Side-chain swaps in a minibinder against a Mesorhizobium SDR family oxidoreductase

The site on this target, an SDR family NAD(P)-dependent oxidoreductase from Mesorhizobium sp., posed a mixed chemical problem. A β-strand offered backbone groups in need of hydrogen-bond partners, while the surfaces around it were largely nonpolar and bordered by charged residues. A binder had to pair with the strand and cover its flanks without leaving polar groups buried and unsatisfied. Every structure and binding outcome described here was computed, and none was measured.

Target sequence: MMLLSGRTAIVVGASSGIGLATSREAANRGAHVVMVSRSAEKLEQASQGIAGQPAVFPVDMLDGAGLASAFADFARVDYVVITAVADELARRAPIDQLSDDQIERSFDKMRGYVRILRILAPKLSADGAIVLLCGASAARAPGPGFALLSAESSAIVGWAGRSPRNSRPSA

Starting binder sequence: RRRRRRRFGGVRVDVDDDASSSLVSLLAPIFAGSDPSVRPSVRRLDDRTLVLELDDRSFLRFFRARLR

This is the structural model for those sequences.
């Protein structure tokens, strides 16, 4: 019997990296996997290696209306794994070399995560769980060029830890 | 109540329920065989929310910068 049989897992950032590996592992354990990322081509290619014919939703996590449409038909989900990045690695720079665009977009990932969670957290099953990807420097001094990534990770942790609706146990 | 820190395939874990443990077990194979200096961890923020933490080097390894 498969460990996750009967469970639905939403994986955001599923077309590569940690999200793809998570999708593969969850599907191999019997979950119904819903793969989400911005590139339809990469997502379709990635899904071909995933057991159980996963659902595929090409949507940008920065697209609030697209997210609402993609998730509208889910009444309930068991796992939400958000591993997406918002090109923040391409926006790394020493603090005295940051452009206005890098500053303005430095919190795109956090805003995307919040958009996803405002839709999916209310749909989380009683024994379900959410995983958020953060850099380890969320609580530590960042390495060279990682100041904004570290600040964004700290914001995600701060937001997730302070939201009663994201954390209410069913006592 | 005592809490023990555990490892699942090189992932440091501080969890205390079945749903969290099941989800963490999905992550462990992803990091299996990684360089021992790569130290991913999963921290619990609340009853239902976990944070997967990667240091800067691990983050770069898994999310390769794409400048295209």
């Amino acid at each position: 019997m498969m460990l996750l049989s009967g469970r639905t897992a939403i994986v955001v950032g599923a077309s590569s990296g940690i999200g793809l590996a998570t999708s593969r592992e969850a599907a191999n354990r019997g979950a119904h996997v819903v793969m989400v990322s911005r590139s339809a081509e990469k997502l379709e290619q990635a899904s071909q290696g995933i057991a159980g014919q996963p659902a595929v939703f090409p949507v940008d996590m920065l697209d609030g209306a697209g997210l609402a449409s993609a998730f509208a038909d889910f009444a309930r989900v068991d796992y939400v794994v958000i591993t997406a990045v918002a090109d923040e690695l391409a926006r790394r720079a020493p603090i005295d070399q940051l452009s206005d665009d890098q500053i303005e977009r430095s919190f795109d990932k956090m805003r995307g995560y919040v958009r996803i969670l405002r839709i999916l957290a209310p749909k989380l099953s009683a024994d379900g769980a959410i995983v958020l990807l953060c850099g380890a420097s969320a609580a530590r001094a960042p390495g060279p060029g990682f100041a904004l990534l570290s600040a964004e990770s700290s914001a995600i942790v701060g937001w997730a830890g302070r939201s009663p609706r994201n954390s209410r146990p069913s006592a | 109540r005592r809490r023990r820190r555990r490892r699942f395939g090189g992932v440091r874990v501080d969890v205390d329920d079945d749903a969290s443990s099941s989800l963490v077990s999905l992550l462990a194979p992803i990091f299996a065989g990684s360089d021992p200096s790569v130290r991913p961890s999963v921290r619990r923020l609340d009853d239902r929310t976990l944070v997967l933490e990667l240091d800067d080097r691990s983050f770069l390894r898994f999310f390769r910068a794409r400048l295209r």

In the starting model of the 68-residue binder, the fourth strand and the loop before it (Arg48 to Leu54) paired with the target's backbone from Ile130 to Ala136. The binder's first helix lay against target residues including Thr22, Glu25, Arg29 and Val131, and its second helix covered Ile18, Val85, Leu89 and Phe146. Each variant was made from the best design so far, called the reference, and compared with it. All swaps were in the binder.

1. The Asp46→Ile and Arg48→Phe swaps together were predicted to reduce affinity. Asp46, in the third strand, had only grazed target Ala160, while loop residue Arg48 had rested on target Leu124 and paired with the Ile130 backbone. No reliable pose emerged for the variant. These positions may suit polar side chains, although neither swap was tested alone. The starting design remained the reference.

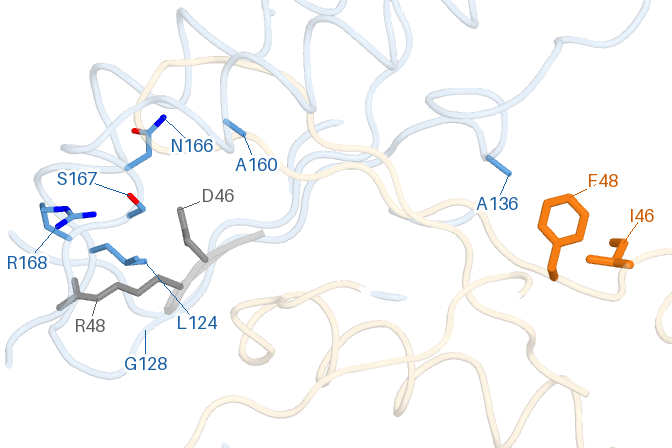
Asp46→Ile and Arg48→Phe near target Leu124, Ala160 and Arg168, overlaid on the earlier pose, with old side chains gray, new ones orange and target residues blue. Only one of the repeated predictions is pictured each time, with dashes for its possible hydrogen bonds; a bond that most other predictions lack is treated as absent in the text.

2. What Ser20→Asp did was leave predicted affinity about the same. Neither side chain at this loop position made a lasting target contact, so the added charge probably faced solvent. Elsewhere, binder Leu27 reached target Val131 and binder Leu52 left target Ile18. The swap was not kept.

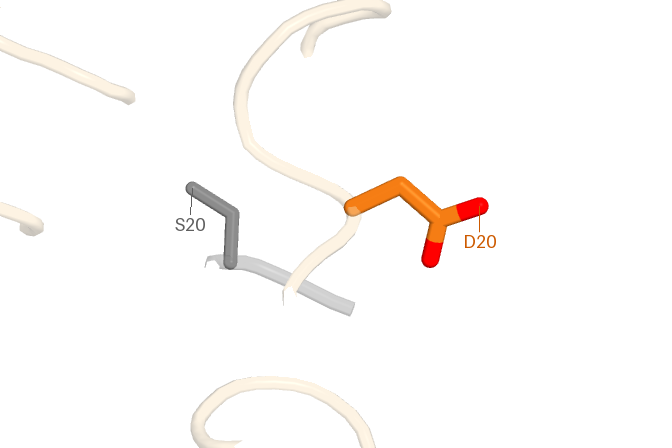
Ser20→Asp, with no target residue close enough to be drawn.

3. With Leu54→Trp and Phe59→Lys, predicted binding suffered. Leu54 had touched target Leu133 at the end of the paired strand, and Phe59, in the second helix, had sat among target Val85, Leu89, Leu133 and Leu149. The variant could not be placed with confidence. A bulky indole beside the strand or a charge in that nonpolar patch could each have been responsible. Both swaps were dropped.

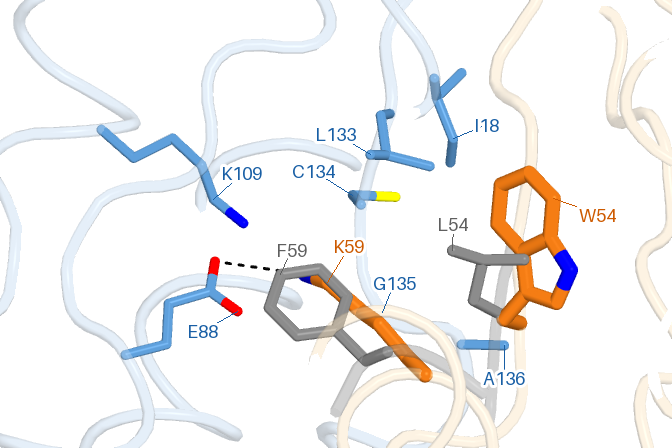
Leu54→Trp and Phe59→Lys near target Glu88, Lys109 and Leu133 to Ala136.

4. The Leu50→Val and Asp55→Tyr swaps were predicted to weaken binding. Leu50 had paired with the backbone of target Ile130 and Leu132 and touched Val131, whereas loop residue Asp55 had merely brushed target Ala136. The variant yielded no dependable pose, so contacts could not show which swap mattered, and the reference stood.

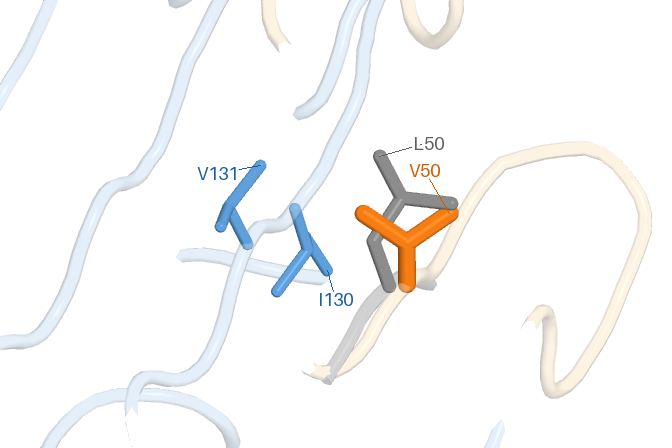
Leu50→Val beside target Ile130 and Val131.

5. The effect of Arg48→Asn and Phe59→Leu was to keep computed affinity roughly unchanged. Asn48 retained the contacts with target Leu124 and Ile130 and added hydrogen bonds to the backbone of Ala126 and Gly128. Leu59 gave up the phenyl ring's broad nonpolar contact and only skimmed target Leu89 and Gly135. A gain may have offset a loss, and neither swap was retained.

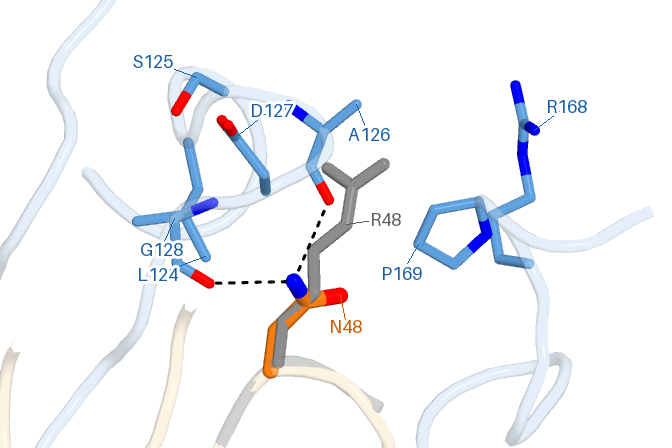
Arg48→Asn beside the target loop from Leu124 to Gly128.

6. As for Asp47→Ser and Phe62→Met, predicted binding was essentially unaffected. Loop position 47 had no persistent partner in either form. In the second helix, Met62 lay against target Ile18 as Phe62 had, suggesting that a flexible nonpolar chain could stand in for the ring. The reference did not change.

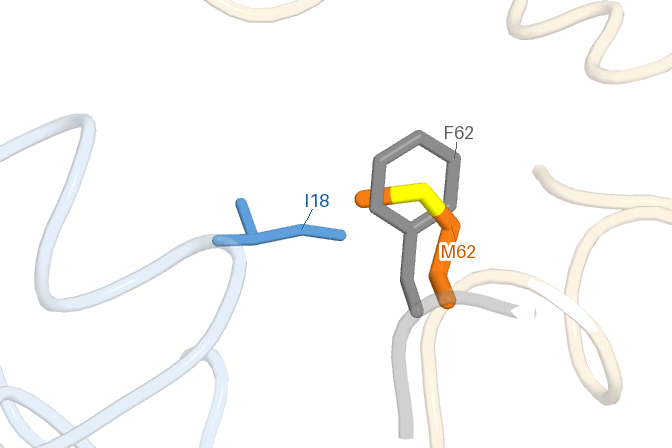
Phe62→Met beside target Ile18.

7. The Asp46→Asn and Leu50→Phe swaps were predicted to be about neutral for affinity. Asn46 turned a glancing contact with target Ala160 into a hydrogen bond to its backbone. Phe50 preserved the strand pairing but leaned on target Ala129 instead of Val131, while binder Leu23 lost Tyr79 and Ala129. The ring seemed to redistribute contact more than add to it. Neither swap was carried forward.

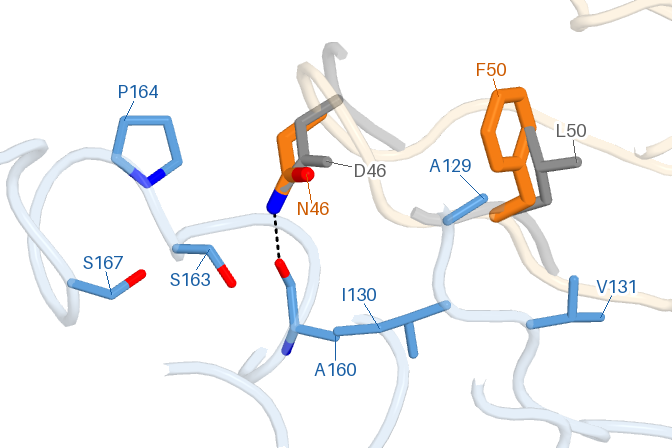
Asp46→Asn and Leu50→Phe near target Ala129 to Val131 and Ala160.

8. What Ser25→Asp and Pro29→Val did was raise predicted affinity. Both lay in the first helix. Ser25 had hydrogen-bonded to target Arg29, whereas Asp25 rested against target Leu3. Pro29 had touched only target Glu25, but Val29 also reached Thr22, Ala26 and Arg29. The pose shifted, bringing binder Leu26 onto target Tyr79 and Val81 and binder Ser22 to the Asp127 backbone. Replacing proline restores a backbone amide and may have let the helix settle, though the credit belonged to the pair. This variant became the reference.

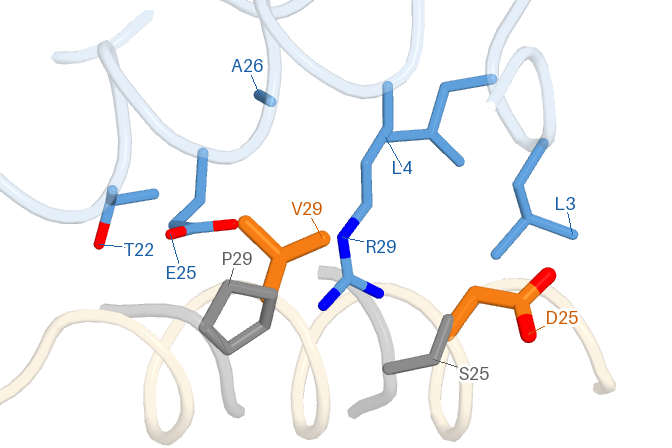
Ser25→Asp and Pro29→Val near target Leu3, Thr22, Glu25 and Arg29, with the old binder overlaid on the new pose.

9. With Leu50→Glu and Leu52→Glu, predicted binding suffered severely. Both leucines had paired with the target strand, and Leu52 had also covered target Val131 and Leu133. No trustworthy pose was found. Carboxylates on this nonpolar face would probably have had to shed water without gaining a countercharge. The swaps were discarded.

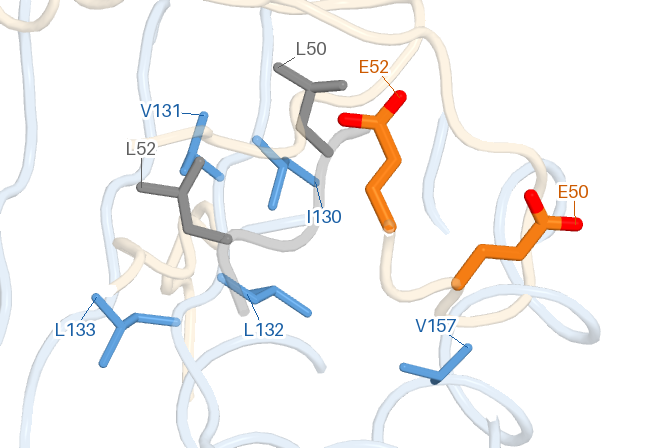
Leu50→Glu and Leu52→Glu near target Ile130 to Leu133, overlaid on the earlier pose.

10. The Leu50→Ala swap was predicted to enhance affinity greatly. Since the pose had shifted, Leu50 had offered only backbone hydrogen bonds to target Ile130 and Leu132, and Ala50 kept them. Binder Thr49 gained a hydrogen bond to target Arg165, and binder Val29 lost target Thr22. These changes hardly explained so large a gain. A methyl group may have fitted the shifted interface more easily, whereas phenylalanine had been tolerated only in a double swap made before the shift. The Ala50 variant became the reference.

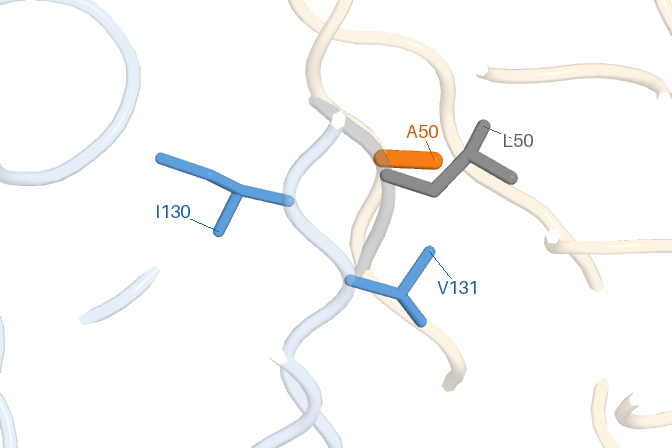
Leu50→Ala beside target Ile130 and Val131.

11. The effect of Asp47→Pro and Ala50→Val was to lower computed affinity. Position 47 still had no regular target partner, and Val50 kept the strand pairing, but binder Glu53 lost its hydrogen bond to the backbone of target Ser137. Either a stiffer loop or a larger strand residue might have disturbed the fit. Neither swap was kept.

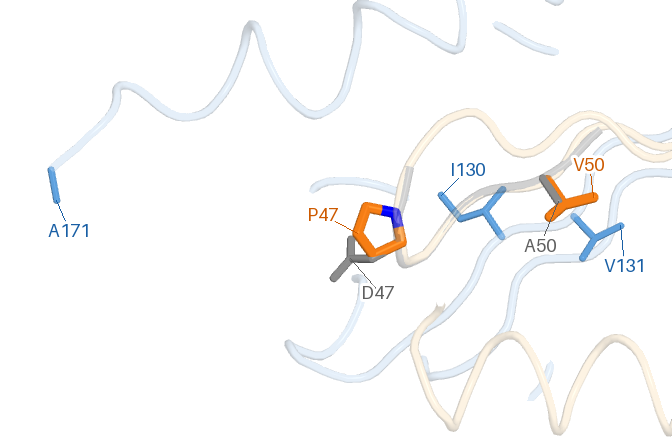
Asp47→Pro and Ala50→Val near target Ile130, Val131 and Ala171.

12. As for Ala50→Val alone, predicted binding worsened, so the proline had not been needed for a loss. The pairing with target Ile130 and Leu132 survived, but binder Thr49 lost its bond to target Arg165, and binder Glu53 its bond to the Ser137 backbone. Valine usually suits β-strands, yet here its branched side chain added no contact and may have crowded the interface. Ala50 stayed.

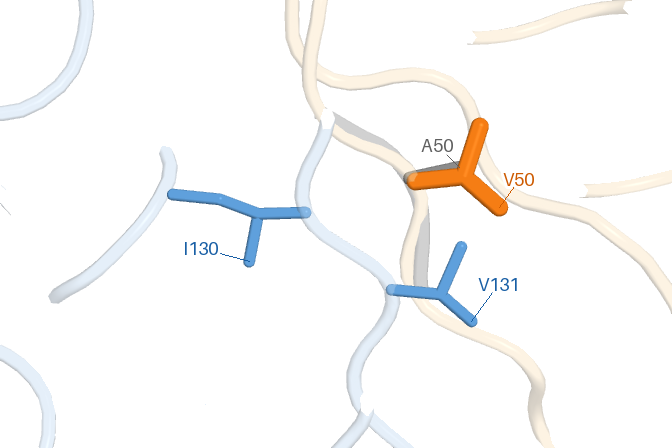
Ala50→Val beside target Ile130 and Val131.

13. The Ala32→Arg swap was predicted to have little effect on affinity. In the first helix, Arg32 kept alanine's contact with target Glu25 and formed a salt bridge to it, but also came close to the like charge of target Arg29. Binder Asp46 and Thr49 lost their links to target Arg165. Attraction and repulsion may have roughly cancelled, and the swap was not adopted.

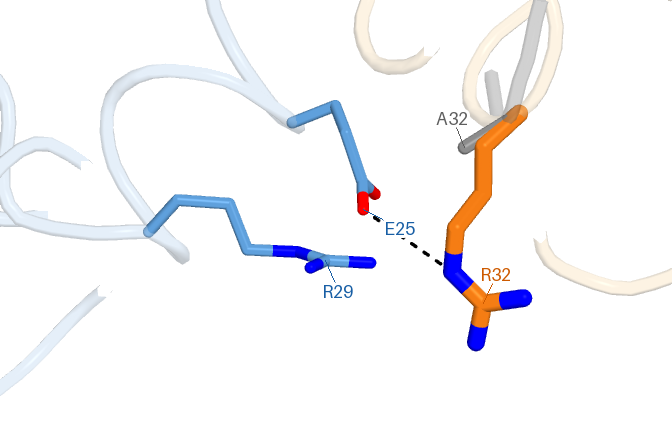
Ala32→Arg near target Glu25 and Arg29.

14. What Thr49→Asn and Asp55→His did was lower predicted affinity. Thr49 had lain against target Ile130 and hydrogen-bonded to Arg165, whereas Asn49 scarcely reached Ile130 and lost the bond. His55 gave up the faint contact with target Ala136. Poorer cover of Ile130 was a plausible cause, but the swaps were not separated, and both were dropped.

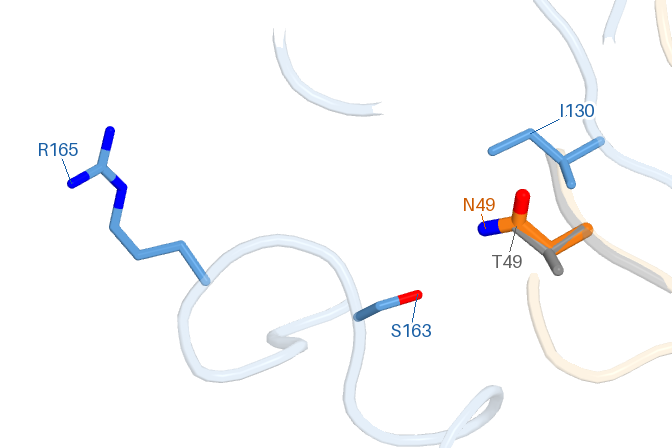
Thr49→Asn near target Ile130, Ser163 and Arg165.

15. With Arg44→Leu, computed binding was largely unaffected. This third-strand position made no sustained target contact before or after. Binder Glu53 lost its hydrogen bonds to target Ser137 without evident cost, which suggested that their loss did not by itself explain earlier declines. The reference was retained.

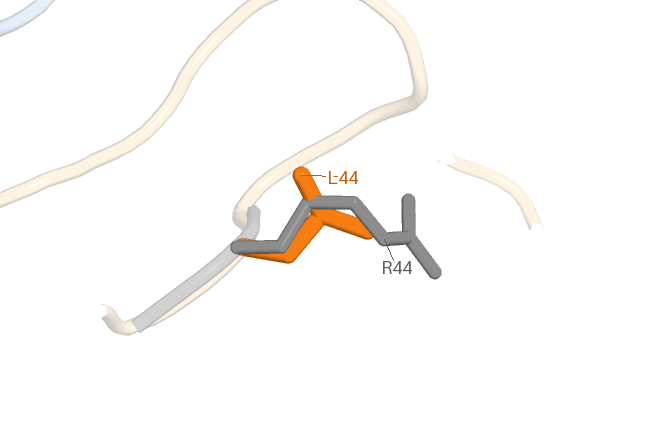
Arg44→Leu, with no target residue near enough to be shown.

16. The Phe63→Glu swap was predicted to be roughly neutral for affinity. In the second helix, Phe63 had spread across target Val85, Asp87, Glu88 and Leu89. Glu63 still touched Val85 and Leu89, presumably through its methylene groups, but brought a like charge near Glu88. The contacts did not explain this tolerance, although the position may have been partly open to water. Phe63 was kept.

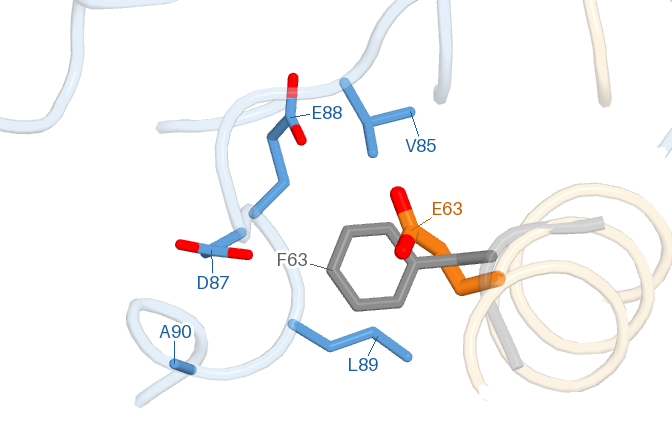
Phe63→Glu near target Val85 and Asp87 to Ala90.

17. The effect of Leu26→Phe and Thr49→Val was to lower computed affinity. Leu26, in the first helix, had fitted among target Tyr79, Val81, Ala129 and Val131, and Phe26 exchanged Ala129 for Thr22. Val49 stayed on target Ile130 and touched Pro164 but, lacking a hydroxyl, lost the bond to Arg165. Either the larger ring or the missing hydroxyl could have mattered. The reference stood.

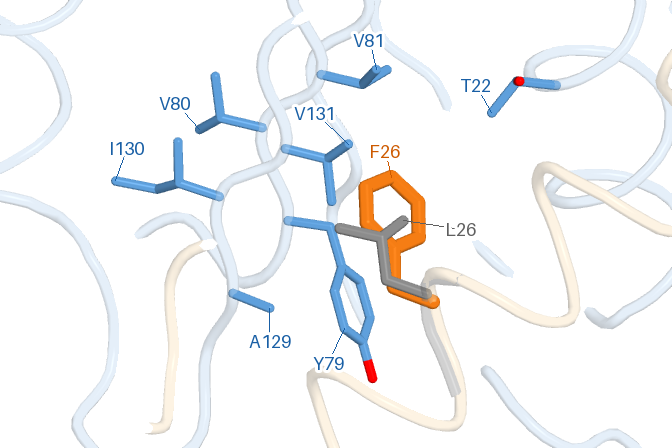
Leu26→Phe near target Thr22, Tyr79, Val81, Ala129 and Val131.

18. As for Thr49→Val and Phe59→Tyr, predicted binding improved. Val49 again covered target Ile130 without bonding to Arg165. Tyr59 kept the ring's contacts with target Glu88, Leu89, Cys134, Gly135 and Leu149, and added hydrogen bonds to Glu88 and Lys109. A phenol plausibly suited a nonpolar pocket with a charged rim, though neither swap was tested alone. The result also cast suspicion on Phe26 in the preceding variant. Both swaps entered the reference.

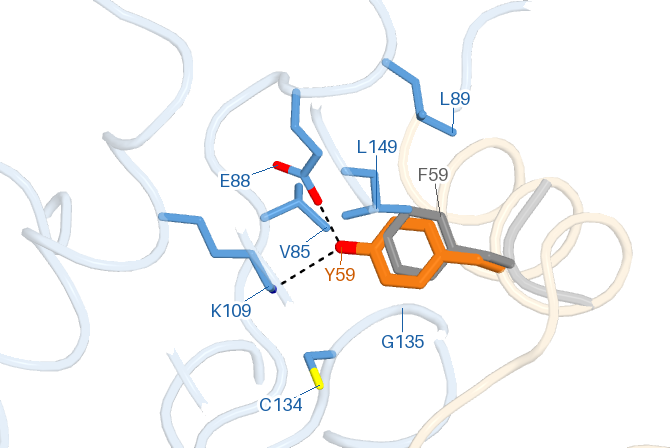
Phe59→Tyr near target Glu88, Leu89, Lys109 and Leu149.

19. The Leu52→Phe and Phe63→Met swaps were predicted to reduce affinity. Phe52 kept the strand pairing and target Leu133 but lost Val131, while Met63 touched the same target residues as Phe63. Neighboring binder Val51 moved from target Leu132 to Cys134. Since position 63 had tolerated even glutamate, a poor fit of the ring at 52 was the likelier, though unproven, cause. Neither swap was kept.

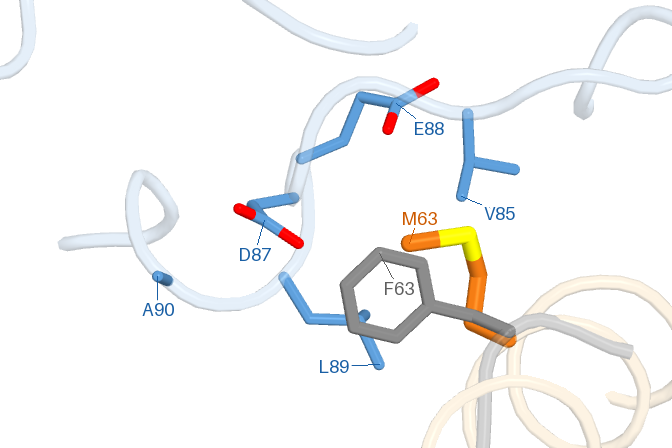
Phe63→Met near target Val85 and Asp87 to Ala90.

The best design overall was variant 18, which carried Ser25→Asp, Pro29→Val, Thr49→Val, Leu50→Ala and Phe59→Tyr. It was predicted to bind far better than the starting design, with a confidently modelled interface.

Final binder sequence: RRRRRRRFGGVRVDVDDDASSSLVDLLAVIFAGSDPSVRPSVRRLDDRVAVLELDDRSYLRFFRARLR

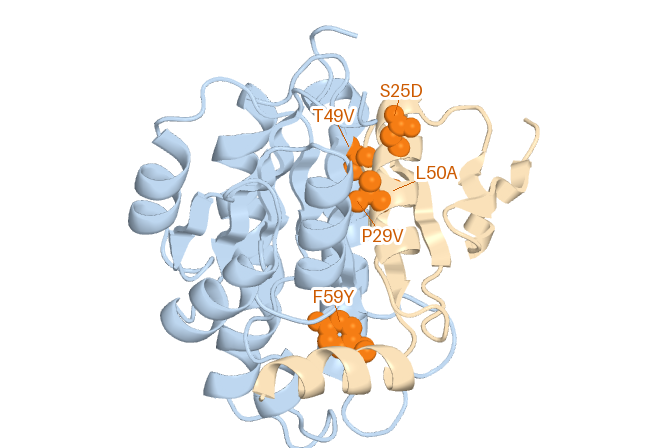
The whole final complex, with the target pale blue, the binder pale orange and the side chains that differed from the start as orange spheres.

The predictions favored a binder built around backbone pairing between its positions 48, 50, 52 and 54 and the target strand from Ile130 to Ala136. Alanine at 50, preferred to both leucine and valine, gave the clearest single gain. The best design had leucine at 52 and 54, against target Val131 and Leu133, and valine at 49 and 51, over Ile130 and Leu132. A polar residue at 48 could reach the backbone of the preceding target loop.

On the flanks, the models favored aliphatic side chains in the first helix, with Leu26 against target Tyr79, Val81 and Val131, and Val29, introduced with Asp25, in place of proline. In the second helix they favored Tyr59, introduced with Val49, with its ring against target Leu89 and Leu149 and its hydroxyl toward Glu88 and Lys109. Binder Phe62 and Phe63 covered the surface around target Val85 but appeared replaceable, and swaps at 20, 32 and 44 made little difference.

The predictions argued against valine at 50 and, less specifically because the evidence came from double swaps, against acidic residues at 50 and 52, larger aromatic rings at 26, 52 and 54, lysine at 59, asparagine at 49, and nonpolar residues at 46 and 48 together.